The binder covers a mostly helical face of 4a-hydroxytetrahydrobiopterin dehydratase from Pichiaceae, together with an adjoining strand. This surface mixes aromatic and aliphatic side chains with acidic and basic ones.

Target sequence: MSKKLAIHEIEKLLAGLTEPSAVAPSPYLWRQIKDVDRNEALARRFKFKSFEDTWAFLTKVSLRSHLLGHHPKITTVYNVVDMELTTHDVSGLTTLDFKMASRFSRYAKDLGEKYD

Starting minibinder, 94 residues: GIYVEFEFPSKDEAKEIAKSLKEKYKSVKKEFEDEVDELTISVKLEELKDGGAKIKINIVLKTPDYILTLTGSASKSGSSKTATPDIEIKKEKQ

At the start, the binder's first helix runs across the target from Phe51, Glu52 and Asp53 to Arg64, Arg103 and Arg106. Its first strand lies along target Ile74 to Tyr78, and other strands cover target Trp55, Leu63, His66 and Leu67.

All structures and binding effects here, however plausible, are computed predictions and not measurements. Each design mutates the current lead, initially the starting binder, and is compared with it.

## Design 1: position 31

When Glu31→Leu is applied, predicted binding to the target weakens sharply. In the current lead, Glu31 on the first helix forms salt bridges with target Arg64, Arg103 and Arg106 and a hydrogen bond with target Tyr107. The mutant cannot be placed reliably on the target. Leucine offers neither charge nor a hydrogen-bonding group, which probably leaves the arginine cluster without its main partner. The mutation is dropped.

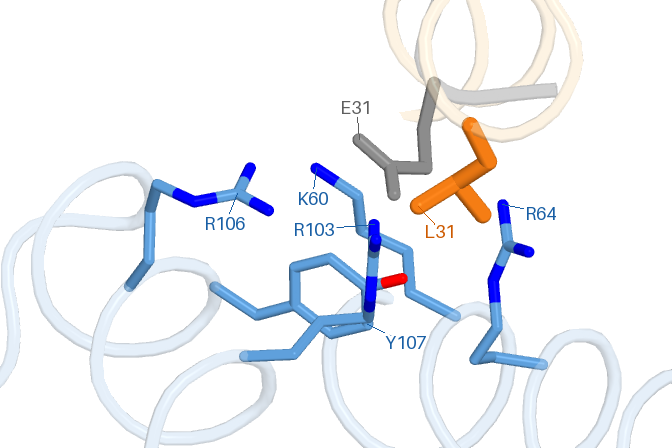
Glu31→Leu, with the old side chain in gray, the new one in orange, and target Lys60, Arg64, Arg103, Arg106 and Tyr107 in blue. Here and below, any dashes link polar atoms that lie close in one sampled model; the description keeps to bonds found in a majority of the models.

## Design 2: positions 7 and 70

Glu7→Asp + Leu70→Arg is predicted to leave the binder about as potent at binding as the current lead. On the first strand, Asp7 loses the contact with target Tyr78. On the fourth, Leu70 rested against target Leu63, whereas Arg70 only grazes target Ser62. The binder shifts, losing the backbone hydrogen bonds from its Glu5 to target Thr76 and Tyr78, while its Val4, Val36 and Leu39 find nonpolar contacts that may compensate. Neither mutation is kept.

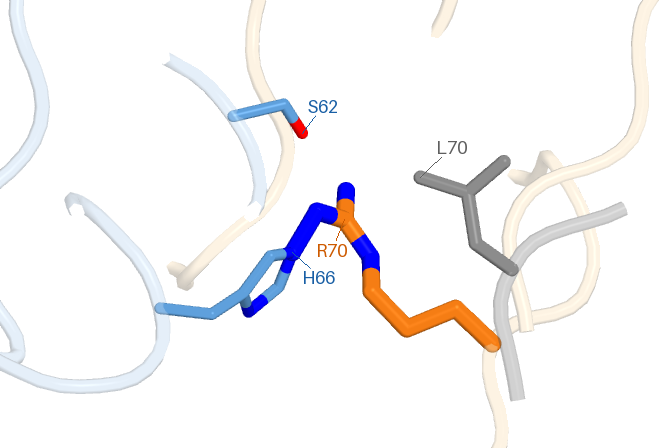
Leu70→Arg near target Ser62 and His66, with the old binder laid onto the new pose.

## Design 3: position 55

With Ile55→Ala, modelled binding weakens. Ile55, on the third strand, has no persistent target contact. Ala55 touches target Phe51, while binder Ile17 leaves target Glu52. These contacts do not readily explain the loss; the larger side chain may support the binder's own core. Ile55 stays.

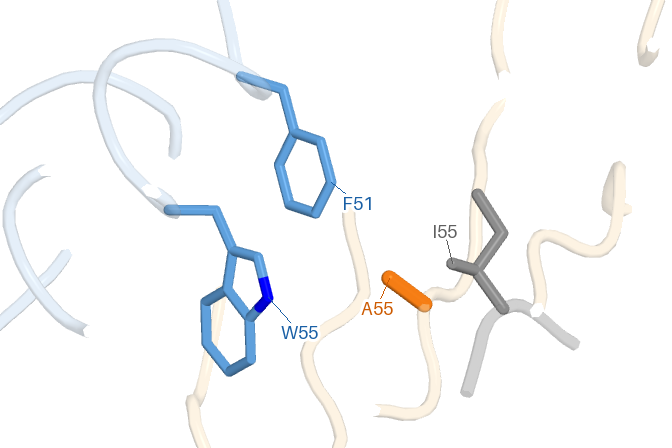
Ile55→Ala with target Phe51 and Trp55.

## Design 4: positions 70 and 89

When Leu70→Thr + Ile89→Ser is applied, the hold on the target is expected to weaken. Leu70 and the fifth-strand Ile89 lie against target Leu63 and His66, respectively, and neither smaller, polar replacement keeps a stable contact. The binder shifts and exchanges contacts much as in design 2. That design tolerates losing Leu70, so suspicion falls on Ser89, though neither mutation is tested alone. The current lead is unchanged.

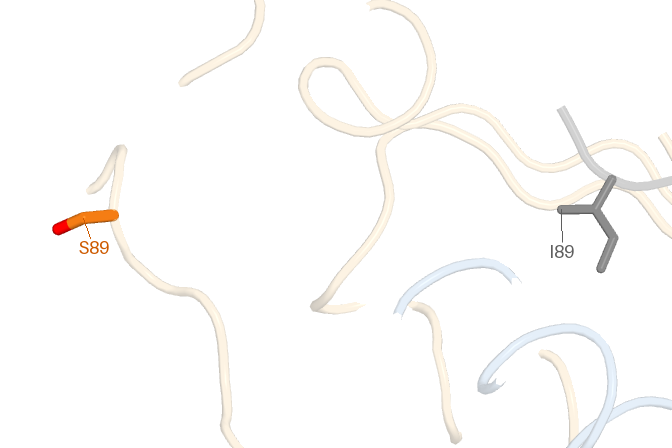
Ile89→Ser, with the old binder laid onto the new pose and no target residue close enough to draw.

## Design 5: positions 6 and 59

Phe6→Leu + Ile59→Val leaves predicted binding potency about level with the current lead. On the first strand, Phe6 touches target Phe51 and Trp55, while Leu6 reaches only the former. On the third, Ile59 skims target Thr59 and Leu63, while Val59 settles against the latter. Both replacements remain hydrophobic, and the loss and gain may cancel. The pair is not carried forward.

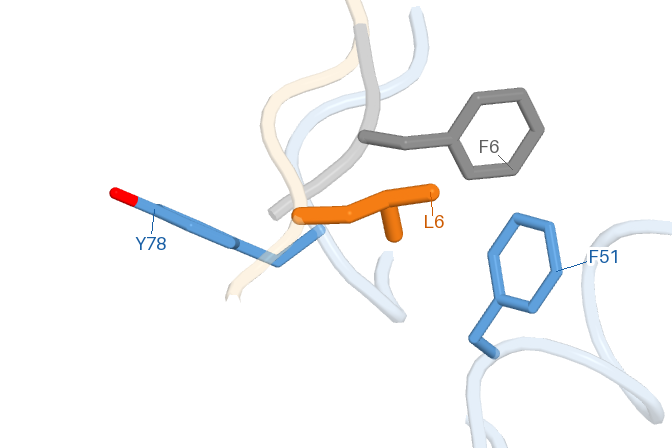
Phe6→Leu near target Phe51 and Tyr78, with the old binder superposed on the new pose.

## Design 6: positions 57 and 66

With Ile57→Ala + Tyr66→Val, computed binding holds steady. Binder position 57, on the third strand, lets go of target Trp55, and position 66, on the fourth, lets go of target Leu67. New contacts may make up the difference: binder Leu68 meets target Leu63, and binder Ala74 and Ala83 meet target Phe51. Neither original side chain appears essential, but the current lead stands.

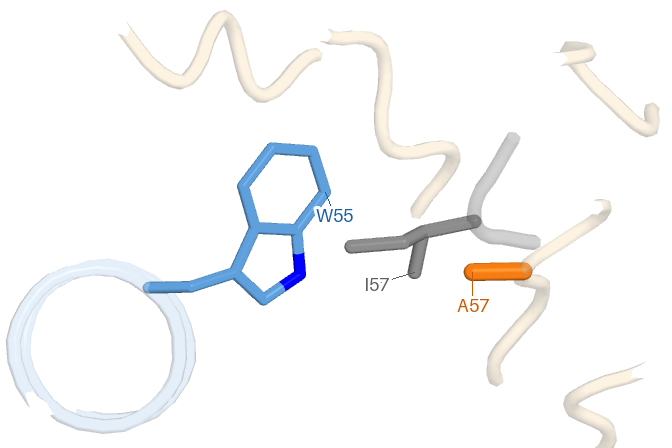
Ile57→Ala with target Trp55.

## Design 7: positions 21 and 57

When Leu21→Glu + Ile57→Ala is applied, the modelled interaction weakens. Leu21, on the first helix, sits against target Glu52 and Trp55. Glu21 loses the tryptophan and brings its negative charge close to the target glutamate. Ala57 hardly reaches target Trp55, and binder Tyr25 loses its hydrogen bond to target Thr59. Since Ala57 is tolerated in design 6, repulsion and lost packing at Glu21 are the likelier causes. Both mutations are dropped.

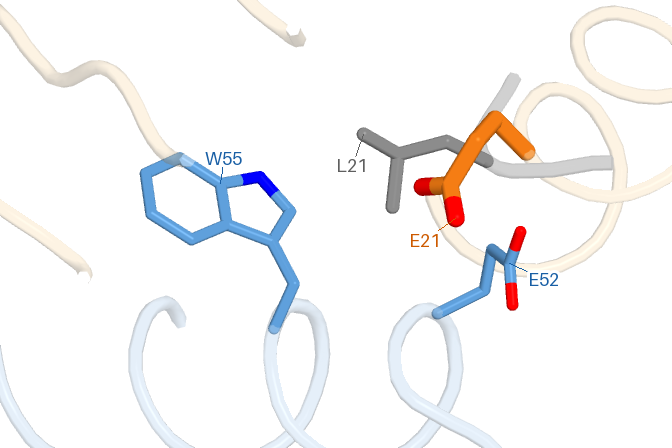
Leu21→Glu with target Glu52 and Trp55.

## Design 8: positions 21 and 31

Leu21→Tyr + Glu31→Arg is predicted to render the binder far less potent at binding than the current lead. No dependable bound arrangement emerges, so new contacts cannot be read. Arg31 would put a positive charge where glutamate paired with the target's arginines, an explanation consistent with design 1. The bulkier Tyr21 might also crowd target Trp55, but its share is unknown. Neither is kept.

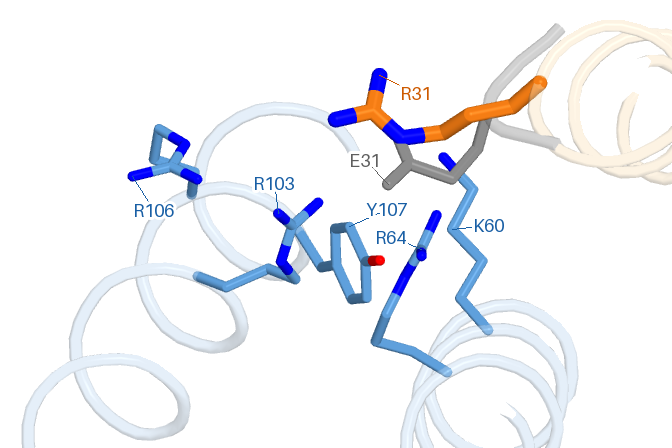
Glu31→Arg with target Lys60, Arg64, Arg103, Arg106 and Tyr107.

## Design 9: position 57

With Ile57→Arg, predicted binding stays about the same. Packing against target Trp55 gives way to a hydrogen bond with target Thr59. Binder Pro85 gains contact with target Trp55 and Thr76, while binder Glu5 loses its backbone hydrogen bonds. Position 57 seems permissive, perhaps because other residues also cover the tryptophan. The current lead retains isoleucine.

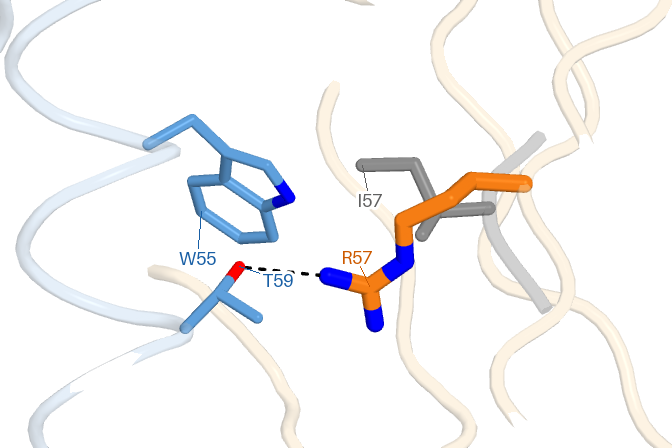
Ile57→Arg with target Trp55 and Thr59.

## Design 10: positions 17 and 32

When Ile17→Tyr + Phe32→Gln is applied, binding is expected to weaken greatly. Both sit on the first helix, Ile17 against target Phe51 and Glu52, and Phe32 across target Lys60, Leu63, Arg64 and Leu67. The mutant's placement is too uncertain to assign contacts. Polar glutamine probably covers those leucines poorly, and tyrosine may be too bulky, but the effects cannot be separated. The pair is discarded.

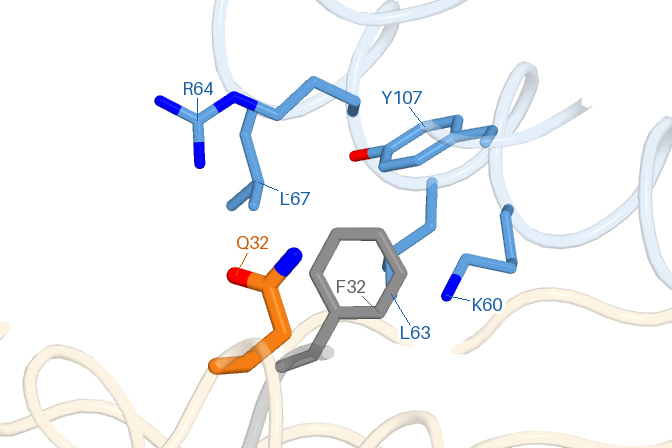
Phe32→Gln with target Lys60, Leu63, Arg64, Leu67 and Tyr107.

## Design 11: position 24

Lys24→Asn is expected to leave the binder roughly as potent at binding as the current lead. Lys24, on the first helix, forms a salt bridge with target Asp53. Asn24 instead hydrogen-bonds to that aspartate and to the backbone of target Glu52, and touches target Ala56. Neutral hydrogen bonds apparently substitute for this charge pair. The mutation is not adopted.

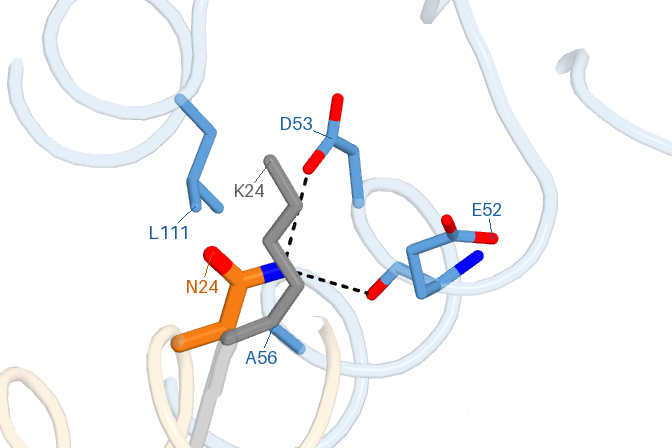
Lys24→Asn with target Glu52, Asp53, Ala56 and Leu111.

## Design 12: positions 21 and 89

With Leu21→Pro + Ile89→Phe, computed binding falls steeply. Pro21 loses hold of target Glu52 and Trp55, and along the same helix Ser20 and Tyr25 lose packing against target Glu52 and Thr59, respectively. Phe89 keeps target His66 and adds target Ser62. Proline lacks the backbone amide hydrogen that a helix uses, so distortion is a likely cause, although Phe89 cannot be cleared. Both are dropped.

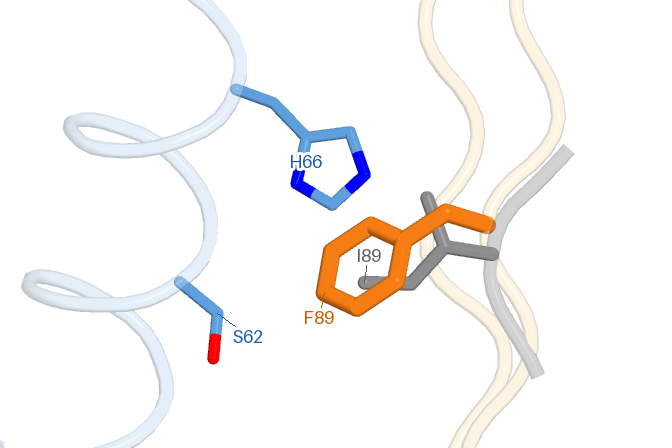
Ile89→Phe with target Ser62 and His66.

## Design 13: positions 7 and 32

When Glu7→Val + Phe32→Leu is applied, the predicted grip on the target weakens. Val7 loses target Tyr78, Leu32 retains only target Leu63 from the patch the ring covered, and the binder shifts. The Tyr78 contact also disappears without evident cost in designs 2, 6 and 9, which points toward position 32. Hydrophobicity alone may not replace the breadth of phenylalanine. The current lead stands.

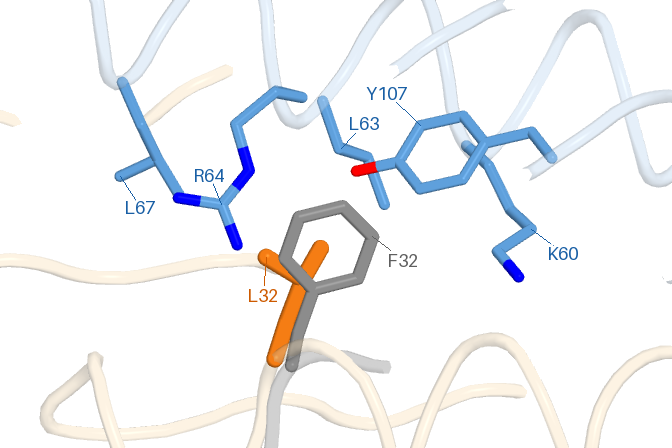
Phe32→Leu with target Lys60, Leu63, Arg64, Leu67 and Tyr107.

## Design 14: positions 59 and 89

Ile59→Val + Ile89→Val is predicted to render the binder more potent at binding than the current lead. Val59 just brushes target Leu63, and Val89 preserves the contact with target His66. Binder Leu70 gains target Thr59, while Glu5 loses its hydrogen bond to target Thr76 and Glu7 leaves target Tyr78. The contacts offer no clear explanation; smaller side chains that still favor strands may let the sheet settle better. Val59 also appears in the neutral design 5, but neither mutation is isolated. This design becomes the current lead.

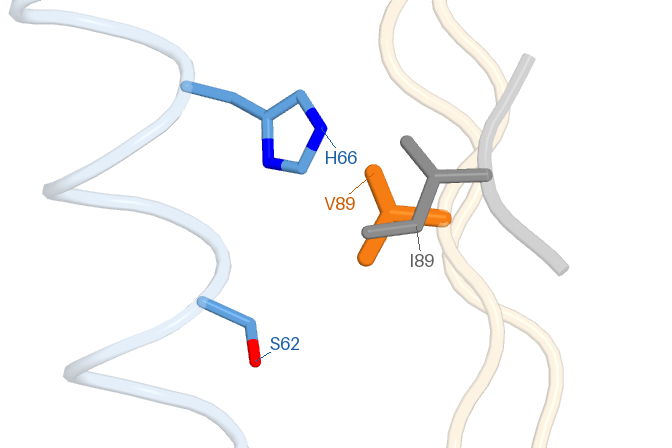
Ile89→Val with target Ser62 and His66.

## Design 15: position 28

With Val28→Asp, modelled binding weakens severely. Val28, on the first helix, nestles against target Thr59 and Lys60. Asp28 gains a salt bridge to the lysine but loses the threonine. Binder Tyr66 and Leu68 also leave target Leu67, and binder Ala74 leaves target Trp55. Burying a carboxylate probably costs more than the new charge pair returns. Val28 stays.

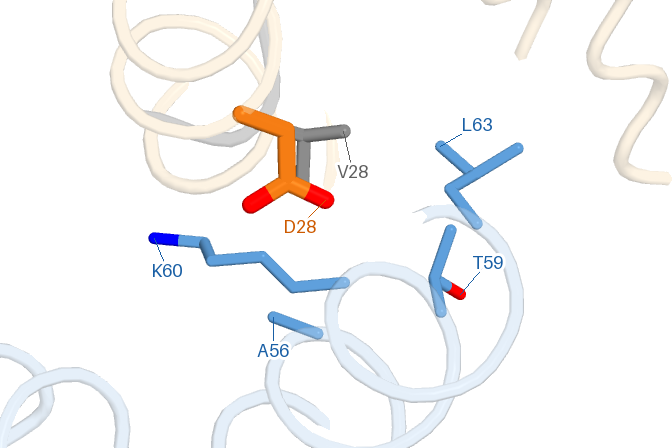
Val28→Asp with target Ala56, Thr59, Lys60 and Leu63.

## Design 16: positions 25 and 85

When Tyr25→Phe + Pro85→Phe is applied, contact with the target is expected to strengthen. On the first helix, Phe25 gives up the hydrogen bond to target Thr59 but still lies against target Ala56 and Thr59, and now reaches target Trp55. On the fifth strand, Phe85 meets target Phe51, Trp55 and Leu58, as proline does in the current lead, but with a larger surface. Fuller burial of this aromatic patch plausibly explains the gain, though the credit cannot be divided. Both mutations join the current lead.

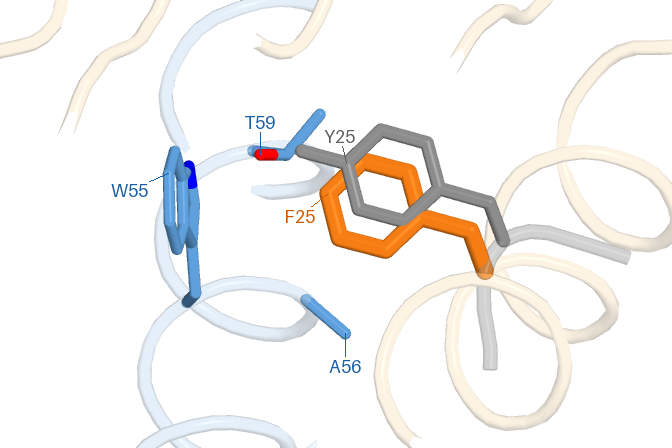
Tyr25→Phe with target Trp55, Ala56 and Thr59.

## Design 17: position 57

Ile57→Met leaves computed binding potency about equal to that of the current lead. Methionine rests on target Trp55 just as isoleucine does. Elsewhere, binder Tyr66 regains target Leu67 and binder Leu68 loses target Leu63. The result fits the tolerance of this position in designs 6 and 9, and the mutation is not kept.

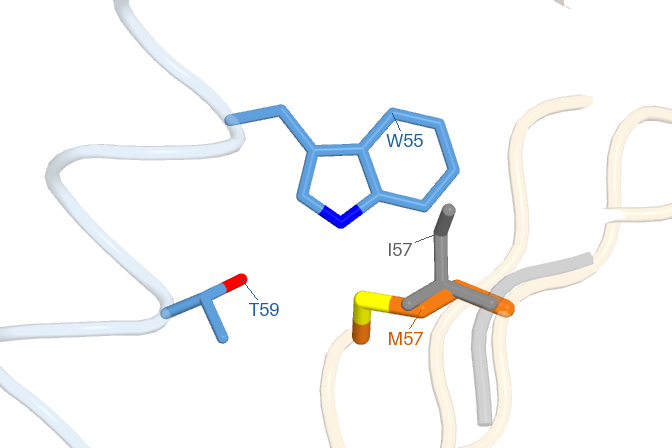
Ile57→Met with target Trp55 and Thr59.

## Design 18: position 4

With Val4→Ser, predicted binding improves. Val4, on the first strand, lies against target Thr76 and Val77. Ser4 still touches the threonine and adds a hydrogen bond to its backbone. Nearby, binder Phe6 gains target Val77, and binder Phe8 gains target Phe51 and Tyr78. A small polar residue may suit the exposed backbone of the target strand and let the neighboring rings move closer. The mutation is carried forward.

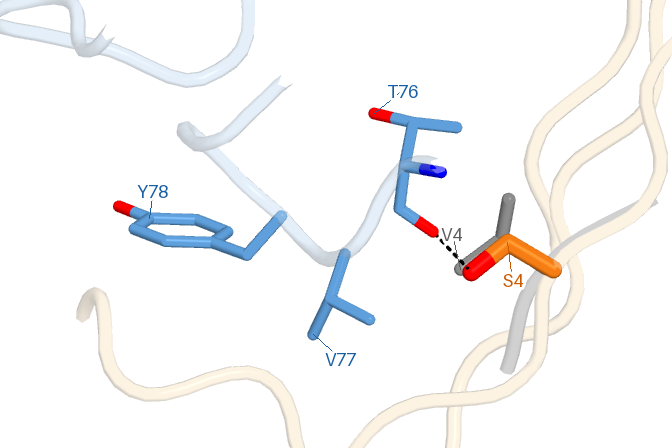
Val4→Ser with target Thr76, Val77 and Tyr78.

## What the predictions favor

Design 18 is the best overall, carrying Val4→Ser + Tyr25→Phe + Ile59→Val + Pro85→Phe + Ile89→Val. It is predicted to bind far better than the start, and its interface is modelled with confidence.

Final sequence: GIYSEFEFPSKDEAKEIAKSLKEKFKSVKKEFEDEVDELTISVKLEELKDGGAKIKINVVLKTPDYILTLTGSASKSGSSKTATFDIEVKKEKQ

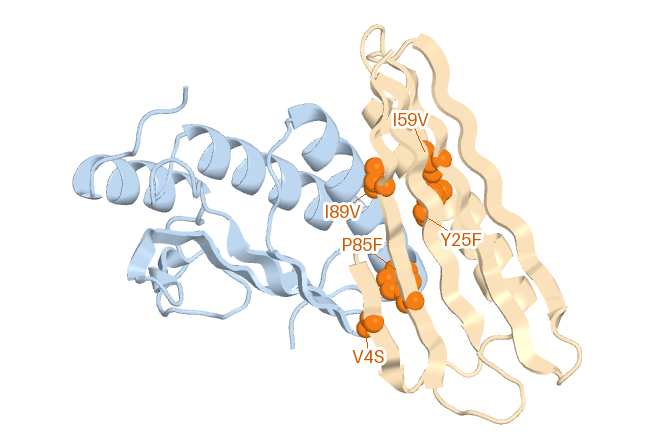
The whole final complex, with the target in pale blue, the binder in pale orange, and side chains that differ from the start as orange spheres.

The predictions favor an interface anchored by the binder's first helix. Glutamate at position 31 answers target Arg64, Arg103 and Arg106, and a compact nonpolar residue at 28 fits against target Thr59 and Lys60; single mutations support both. Paired mutations suggest a broad aromatic ring at binder position 32, over target Leu63 and Leu67, and leucine at 21, beside target Trp55.

Around that anchor, they favor phenylalanines at binder positions 25 and 85, taken together, to cover the patch around target Trp55. They also favor the valine pair at binder positions 59 and 89, and serine at 4 to meet the backbone of target Thr76. Binder position 57 accepts varied side chains, position 24 accepts asparagine for lysine, and the starting backbone hydrogen bonds of Glu5 appear dispensable.

The changes to avoid, by these predictions, are removing or reversing the charge at binder position 31, placing an acid at 28 and, less certainly, putting an acid or proline at 21, a smaller or polar residue at 32, or small polar residues at both 70 and 89. On this surface, a new salt bridge need not repay the nonpolar packing it displaces.